Interviewer: Which surface does this nanobody cover on its target, a YajQ family cyclic di-GMP-binding protein?

The target sequence is: MDMPSFDVVSELDKHEVTNAVENAVKELDRRYDLKGKGSFEFKEKELTVNLTAEAEFQLEAMIDILKLALVKRKIDVQCLEVKDAFASGKVMKQEATLKEGIDKELAKKIVAHIK

The starting nanobody is: QVQLQESGGGLVQAGGSLRLSCAASGRTFSDYTMGWFRQAPGKEREFVAAIGRSGDRTYDADSVKGRFAISRDNAKNTVYLQMNSLKPEDTAVYYCAATSSLTVPTNEAFYDYWGQGTQVTVSS

Predicted structure:
């Protein structure tokens, strides 16, 4: 019985996260109601997306766009920690971070079955 | 942190052309979406044009559409604004701006880094 590699899951997640964020950017640019009016900033090392929009309802739409893009890349959106939106001057901001890593509960079950 | 310096402004006759340049120094220029904004005396600063990181997405304000073209050269860390068919109404201080956004915002509040500005004066 072969054991899956835990390190491979971490590397694939980063690559797929980047692809998901790029697709979310394309969808935001396609939406007439959002194009030019929202901002995604991606910090790849922290797997953190900083969102900025003119209004909070636009942030809500942008979070939905991001979540759908993650789902399409088979990334578990329960890994996404979304902090509360806040006002900053004349814009609204929000932070969303993907908690990287393997499913530790699944990894524990795999190790136990090998024994 | 990125530092921005505009150049290429000056006096030009109506109907003429001018090319503005914005040189970036500091952090990697290719990580920034770039924009041009302008402010005429007694008016609020307004959006002119913006360009995404790779240069394949551009937005232009309606007032300049078809007359101005934004472009970038990532190898030279420079963004350009080609201004054609200039009108006296284009007279303003033109500012280069940068943001780490992956999108191409048209609202100045999204831009974090700003140049000093360059004066463009279009005589009739």
């Amino acid at each position: 019985m072969d054991m899956p590699s835990f390190d491979v899951v971490s590397e694939l997640d980063k690559h797929e996260v980047t692809n998901a964020v790029e697709n979310a950017v394309k969808e935001l640019d396609r939406r007439y109601d959002l194009k030019g009016k929202g901002s995604f900033e991606f910090k790849e090392k922290e797997l953190t997306v900083n969102l900025t929009a003119e209004a909070e309802f636009q942030l809500e739409a942008m979070i939905d766009i991001l979540k759908l893009a993650l789902v399409k890349r088979k990334i578990d959106v329960q890994c996404l920690e979304v902090k509360d939106a806040f006002a900053s001057g004349k814009v609204m901001k929000q932070e969303a971070t993907l908690k990287e890593g393997i499913d530790k509960e699944l990894a524990k079950k795999i190790v136990a079955h090998i024994k | 942190q990125v530092q921005l310096q505009e150049s290429g402004g000056g006096l030009v006759q109506a109907g003429g052309s001018l090319r503005l340049s914005c040189a970036a120094s500091g952090r990697t220029f290719s990580d920034y979406t770039m924009g041009w904004f302008r402010q005429a005396p007694g008016k609020e600063r307004e959006f002119v044009a913006a360009i995404g990181r790779s240069g394949d997405r551009t937005y232009d304000a309606d007032s300049v559409k078809g007359r101005f073209a934004i472009s970038r050269d990532n190898a030279k860390n420079t963004v350009y604004l080609q201004m054609n068919s200039l009108k006296p109404e284009d007279t303003a201080v033109y500012y280069c701006a940068a943001t780490s956004s992956l999108t191409v915002p048209t609202n100045e509040a999204f831009y974090d880094y700003w140049g000093q500005g360059t004066q463009v004066t279009v005589s009739s």

Designer: It covers part of a helix, the adjoining loop and neighbouring strands, using CDR2 and CDR3. Numbering is sequential along each chain, rather than an antibody scheme. All structures and changes in binding here are computed, with none measured.

Interviewer: What happens with the nanobody mutations p.Ser100Tyr and p.Val104Gln together?

Designer: This mutant is predicted to bind far more weakly than the start, our incumbent. In CDR3, Ser100 rests against target Glu41 and Val104 grazes target Gly36. The mutant has no reliable pose, and the pairing leaves the cause open.

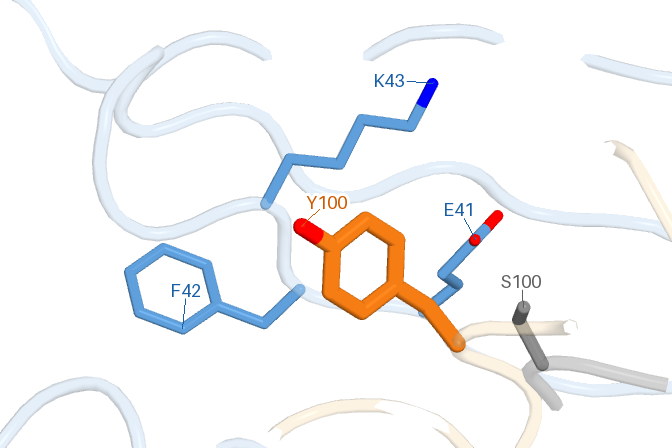
The p.Ser100Tyr site near target Glu41, Phe42 and Lys43, with the old side chain gray, the new one orange and target residues blue. Here and below, any dashes link polar atoms that lie close in one sampled model; some don't hold up in repeat predictions, and the text doesn't count them.

Interviewer: And p.Thr106Gln?

Designer: Predicted affinity is much lower. Thr106 in CDR3 hydrogen-bonds to the backbone of target Gly36 through both backbone and side chain. Glutamine keeps only the backbone bond and leans on Gly36, probably being too long to replace the hydroxyl.

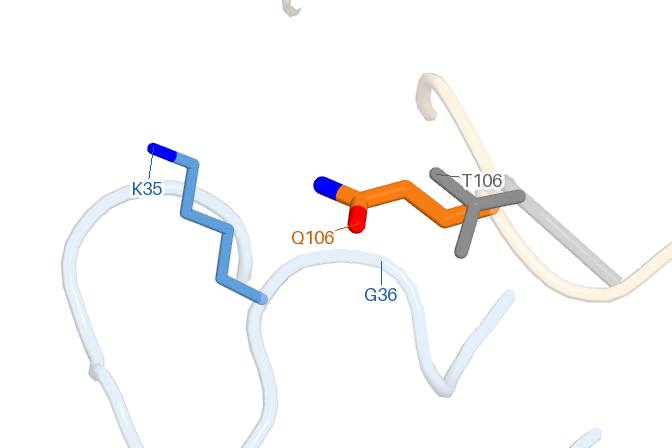
The p.Thr106Gln site beside target Lys35 and Gly36.

Interviewer: What about p.Ser101Leu with p.Thr106Glu?

Designer: The pair ranks far worse. Leucine cannot make Ser101's hydrogen bond to target Ser39, and glutamate lacks the hydroxyl that bonds to Gly36. Either could matter, but no dependable pose emerges.

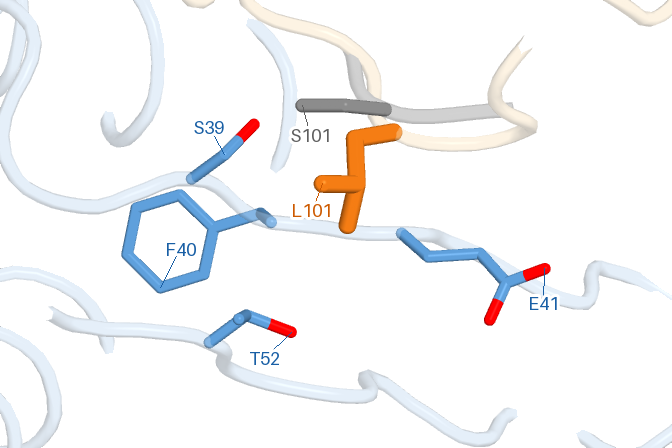
The p.Ser101Leu site with target Ser39, Phe40, Glu41 and Thr52.

Interviewer: How does p.Thr106Ser fare?

Designer: It is predicted to bind more tightly and becomes the incumbent. Serine keeps both hydrogen bonds to target Gly36, although the nanobody's Phe110 loses contact with target Glu54. Shedding the methyl may let the hydroxyl sit more comfortably against the loop.

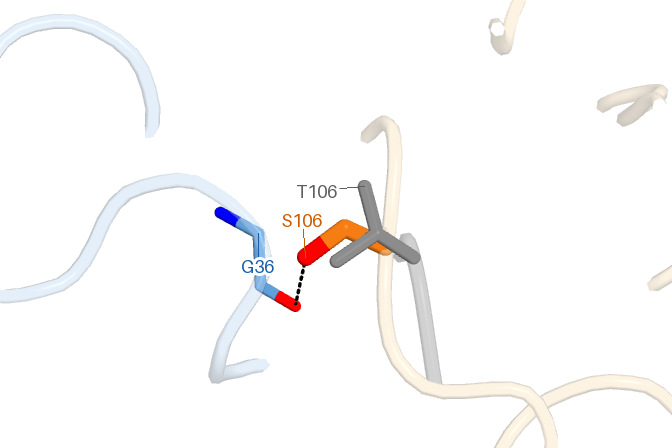
The p.Thr106Ser site facing target Gly36.

Interviewer: And p.Leu102Phe with p.Val104Phe?

Designer: They are predicted to impair binding severely. Leu102 nestles against target Val25 and Phe40 and pairs backbones with Phe40, while Val104 brushes target Asp29, Lys35 and Gly36. Two rings may crowd this space, though the mutant's placement is too uncertain to tell.

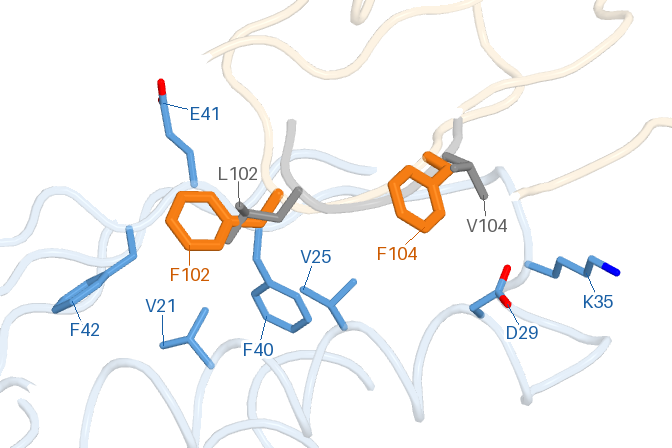
The p.Leu102Phe and p.Val104Phe sites among target Val25, Asp29, Lys35 and Phe40.

Interviewer: What does p.Pro105Gly do?

Designer: It underperforms badly in silico. Pro105 only skims target Gly36 and Gly38, yet the mutant has no trustworthy pose. Proline's rigidity may hold CDR3 in a shape that flexible glycine cannot maintain.

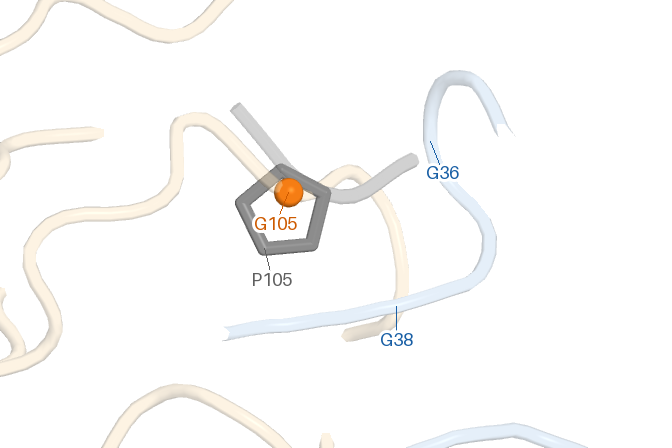
The p.Pro105Gly site near target Gly36 and Gly38.

Interviewer: In CDR2, what about p.Thr58Gln with p.Tyr59Gln?

Designer: Predicted affinity falls sharply. Thr58 lightly touches target Lys35, whereas Gln58 makes no lasting contact. Tyr59 lies against target Lys35 and Gly36, but Gln59 reaches only Lys35. Losing the broad ring may hurt, though the effects aren't separated.

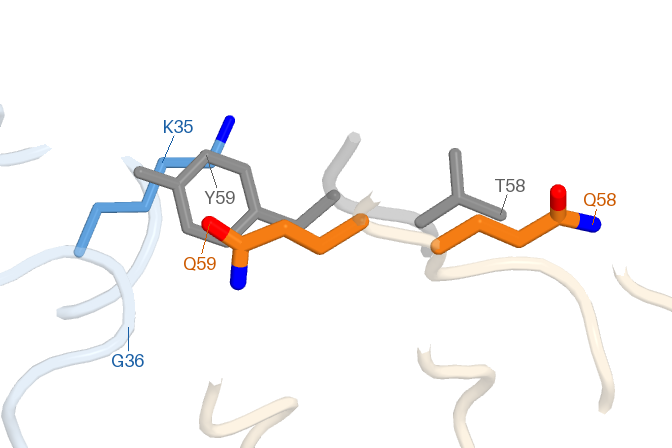
The p.Thr58Gln and p.Tyr59Gln sites beside target Lys35 and Gly36.

Interviewer: And p.Tyr59Glu alone?

Designer: That mutant ranks far worse. Glutamate forms a salt bridge with target Lys35, and the nanobody's Asp112 no longer sits near the like-charged target Glu41. Neither apparently makes up for the ring's packing on Lys35 and Gly36; exposed salt bridges often contribute little.

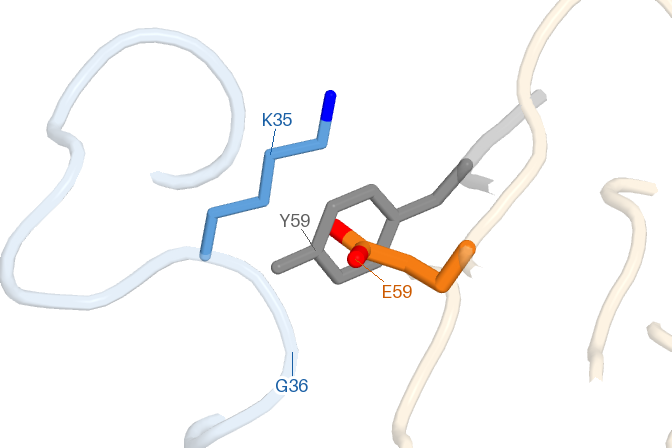
The p.Tyr59Glu site with target Lys35 and Gly36.

Interviewer: Back in CDR3, what comes of p.Asn107Gln?

Designer: It is predicted to bind much more weakly. Both amides hydrogen-bond to target Glu54, and glutamine adds packing there, so the contacts don't explain the drop. The extra length may strain the fit.

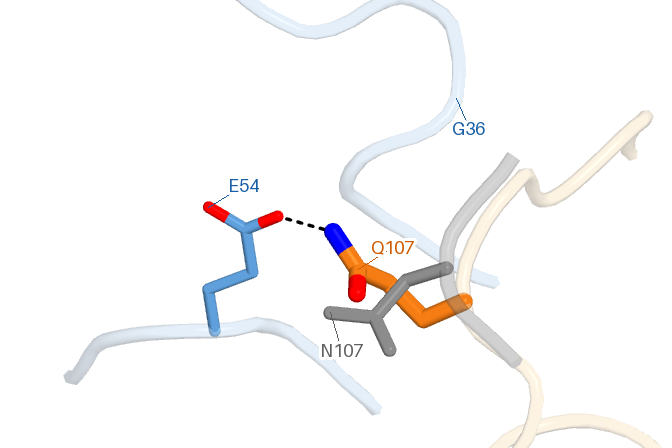
The p.Asn107Gln site near target Gly36 and Glu54.

Interviewer: What about p.Gly52Ser with p.Ser100Arg?

Designer: Together they are predicted to improve binding, and both join the incumbent. CDR2 position 52 has no steady target contact either way. Arg100 trades serine's hydrogen bond to target Glu41 for glancing contact with Phe40 and Glu41. Meanwhile the nanobody's Thr103 gains packing on target Asp29, and Val104 a backbone hydrogen bond to it. CDR3 may settle better, but neither mutation can be credited alone.

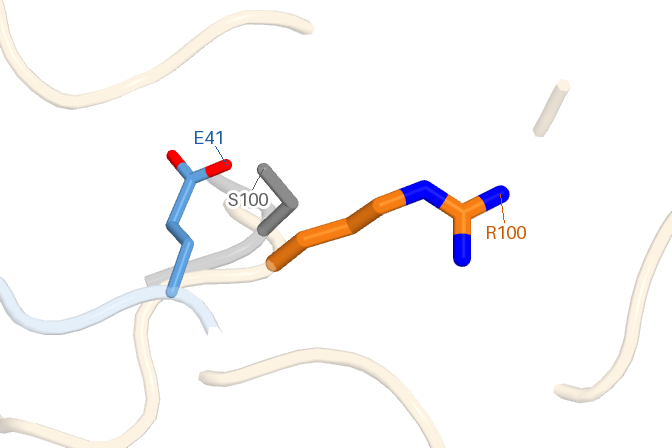
The p.Ser100Arg site beside target Glu41.

Interviewer: And the reversion p.Ser106Thr?

Designer: Predicted affinity is far lower. Both hydrogen bonds to target Gly36 survive, but serine's packing there goes. So do Thr58's backbone bond to target Lys35 and the Thr103 and Val104 contacts with target Asp29, although Tyr59 gains a hydrogen bond to Asp29. One methyl seems enough to shift the interface.

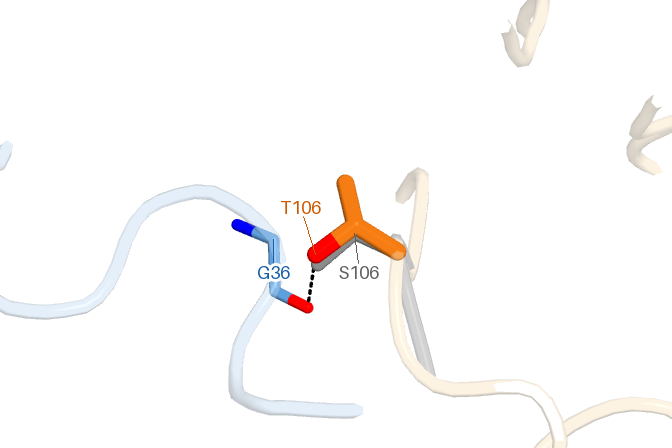
The p.Ser106Thr site facing target Gly36.

Interviewer: How do p.Thr99Asp and p.Phe110Trp fare together?

Designer: They rank far worse, with no credible pose. Phe110 covers target Lys37, Gly38, Ser39, Thr52, Ala53 and Val91, while Thr99 just reaches target Glu41. Tryptophan could be too large, or aspartate could repel Glu41.

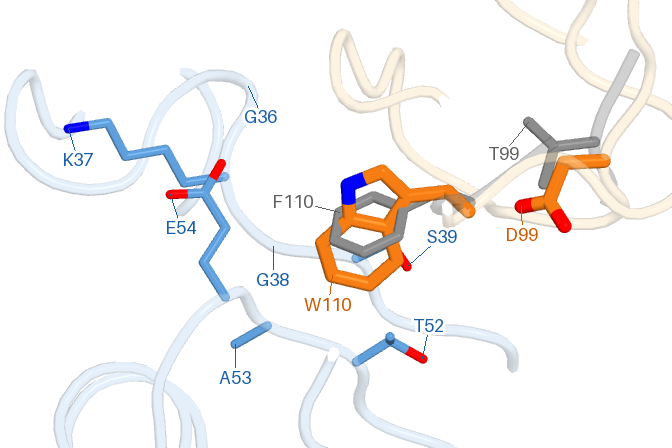
The p.Phe110Trp and p.Thr99Asp mutant, with target Lys37, Gly38, Ser39, Thr52 and Ala53.

Interviewer: And p.Arg100Tyr?

Designer: Predicted affinity is essentially unchanged, and Arg100 stays. Both side chains merely graze target Phe40 and Glu41, so positive charge seems unnecessary. This also casts suspicion on p.Val104Gln in the earlier pair with Tyr100, although the background differs.

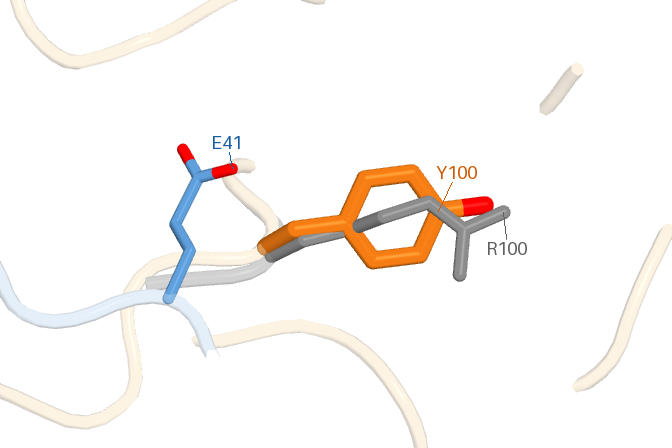
The p.Arg100Tyr site beside target Glu41.

Interviewer: What happens with p.Val104Tyr?

Designer: It is predicted to impair binding greatly, and no convincing pose remains. Val104 bonds to target Asp29 through its backbone, and a bulky ring may prevent that close approach. Every mutant with a larger residue here has ranked far worse.

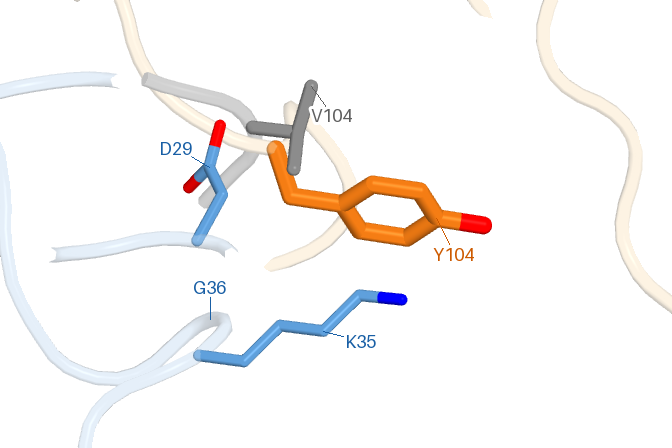
The p.Val104Tyr site among target Asp29, Lys35 and Gly36.

Interviewer: And p.Tyr59Glu with p.Leu102Val?

Designer: This mutant underperforms heavily in silico and cannot be placed reliably. Tyr59's ring leaves target Lys35 and Gly36, and valine may fall short of target Val25, which Leu102 touches. Since p.Tyr59Glu already ranks far worse alone, valine's effect is unclear.

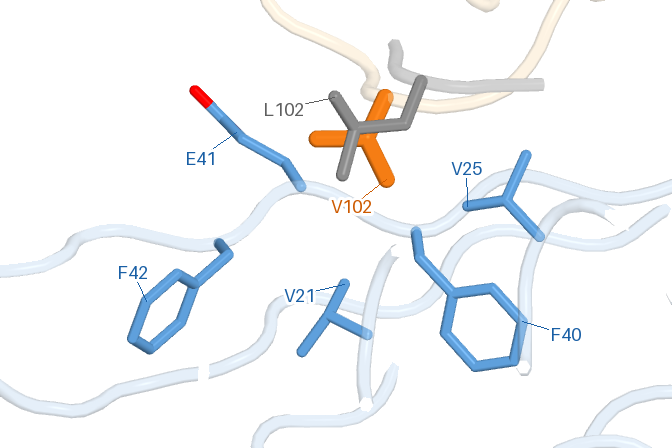
The p.Leu102Val site near target Val21, Val25 and Phe40.

Interviewer: What does p.Phe110Asn do?

Designer: Predicted affinity drops steeply, with no secure pose. A small polar amide probably cannot replace a ring spread across the target's strands, from Gly38 and Ser39 to Ala53 and Val91.

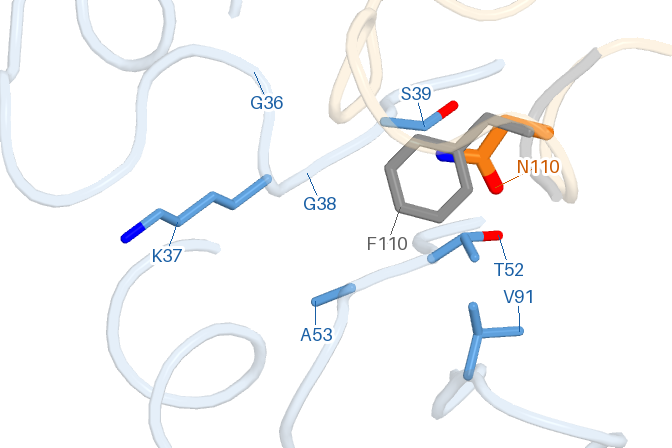
The p.Phe110Asn mutant laid onto the incumbent's pose, with target Gly38, Ser39, Thr52, Ala53 and Val91.

Interviewer: And p.Thr58Val?

Designer: It ranks about level, so Thr58 stays. The hydrogen bond to target Lys35 comes from the nanobody's backbone and persists with valine, suggesting the hydroxyl is dispensable.

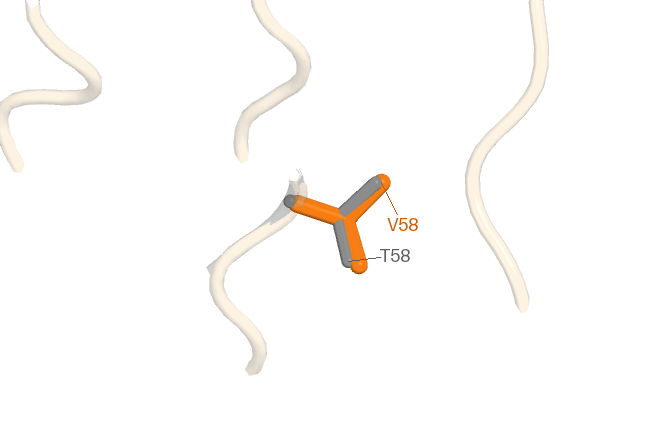
The p.Thr58Val site, with no target residue close enough to be drawn.

Interviewer: What about p.Thr103Val?

Designer: The mutant is predicted to bind far more weakly and lacks a reliable pose. Thr103 packs against target Val25, Leu28, Asp29, Ser39 and Phe40, and hydrogen-bonds to the Gly38 backbone. Valine has nearly the same shape, so the missing hydroxyl is the likely cause.

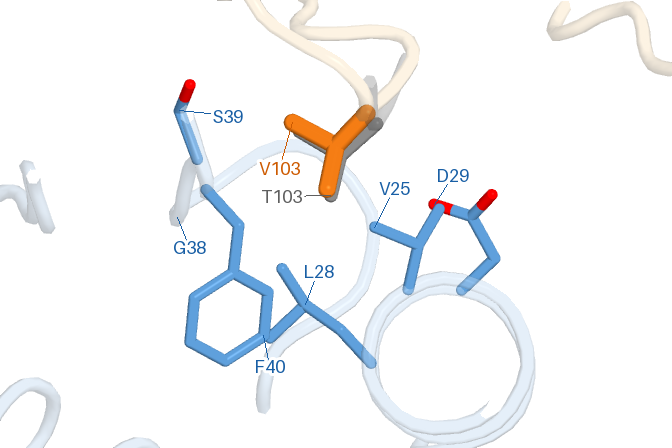
The p.Thr103Val site among target Val25, Leu28, Asp29, Gly38, Ser39 and Phe40.

Interviewer: And p.Thr103Ser?

Designer: It ranks worse, though less severely than valine. Serine keeps the bond to target Gly38 but loses the packing, and Val104's bond to target Asp29 goes too. Threonine seems to anchor with its hydroxyl and fill space with its methyl.

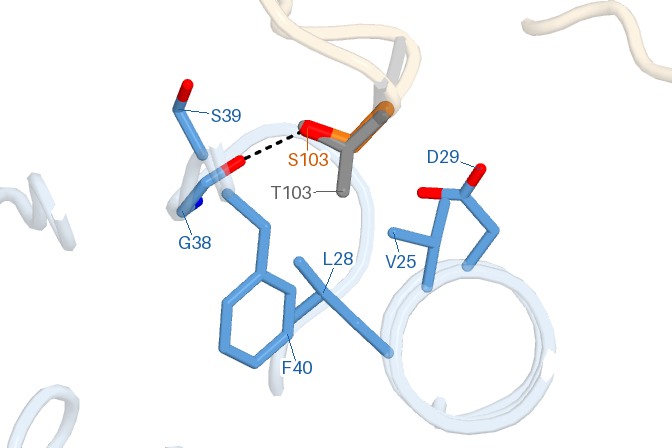
The p.Thr103Ser site among target Val25, Leu28, Asp29, Gly38, Ser39 and Phe40.

Interviewer: Which design comes out best overall?

Designer: The one carrying p.Gly52Ser, p.Ser100Arg and p.Thr106Ser. It ranks far better than the start, with a confidently predicted interface.

Its sequence is: QVQLQESGGGLVQAGGSLRLSCAASGRTFSDYTMGWFRQAPGKEREFVAAISRSGDRTYDADSVKGRFAISRDNAKNTVYLQMNSLKPEDTAVYYCAATRSLTVPSNEAFYDYWGQGTQVTVSS

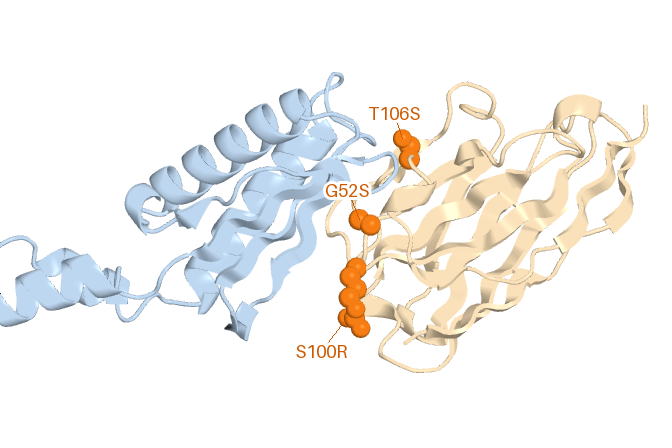
The final complex, with the target pale blue, the nanobody pale orange and side chains that differ from the start as orange spheres.

Interviewer: What does this target want from a binder?

Designer: The predictions favor a close fit to its exposed backbone. On the nanobody, that means threonine at 103 for target Gly38 and the helix, serine at 106 for Gly36, a compact Val104 and a rigid Pro105. They favor rings at 59, over the target's Lys35 and Gly36, and at 110, over its strands, plus asparagine at 107 for Glu54.

The modelled interface also keeps Arg57's salt bridge to target Asp29, Ser101's bond to Ser39 and Leu102's backbone pairing with Phe40, though none is tested alone. Positions 58 and 100 allow some variation. The predictions argue against enlarging 104, 106 or 107, loosening the loop at 105, removing the hydroxyl at 103, or exchanging aromatic packing for polar or charged side chains.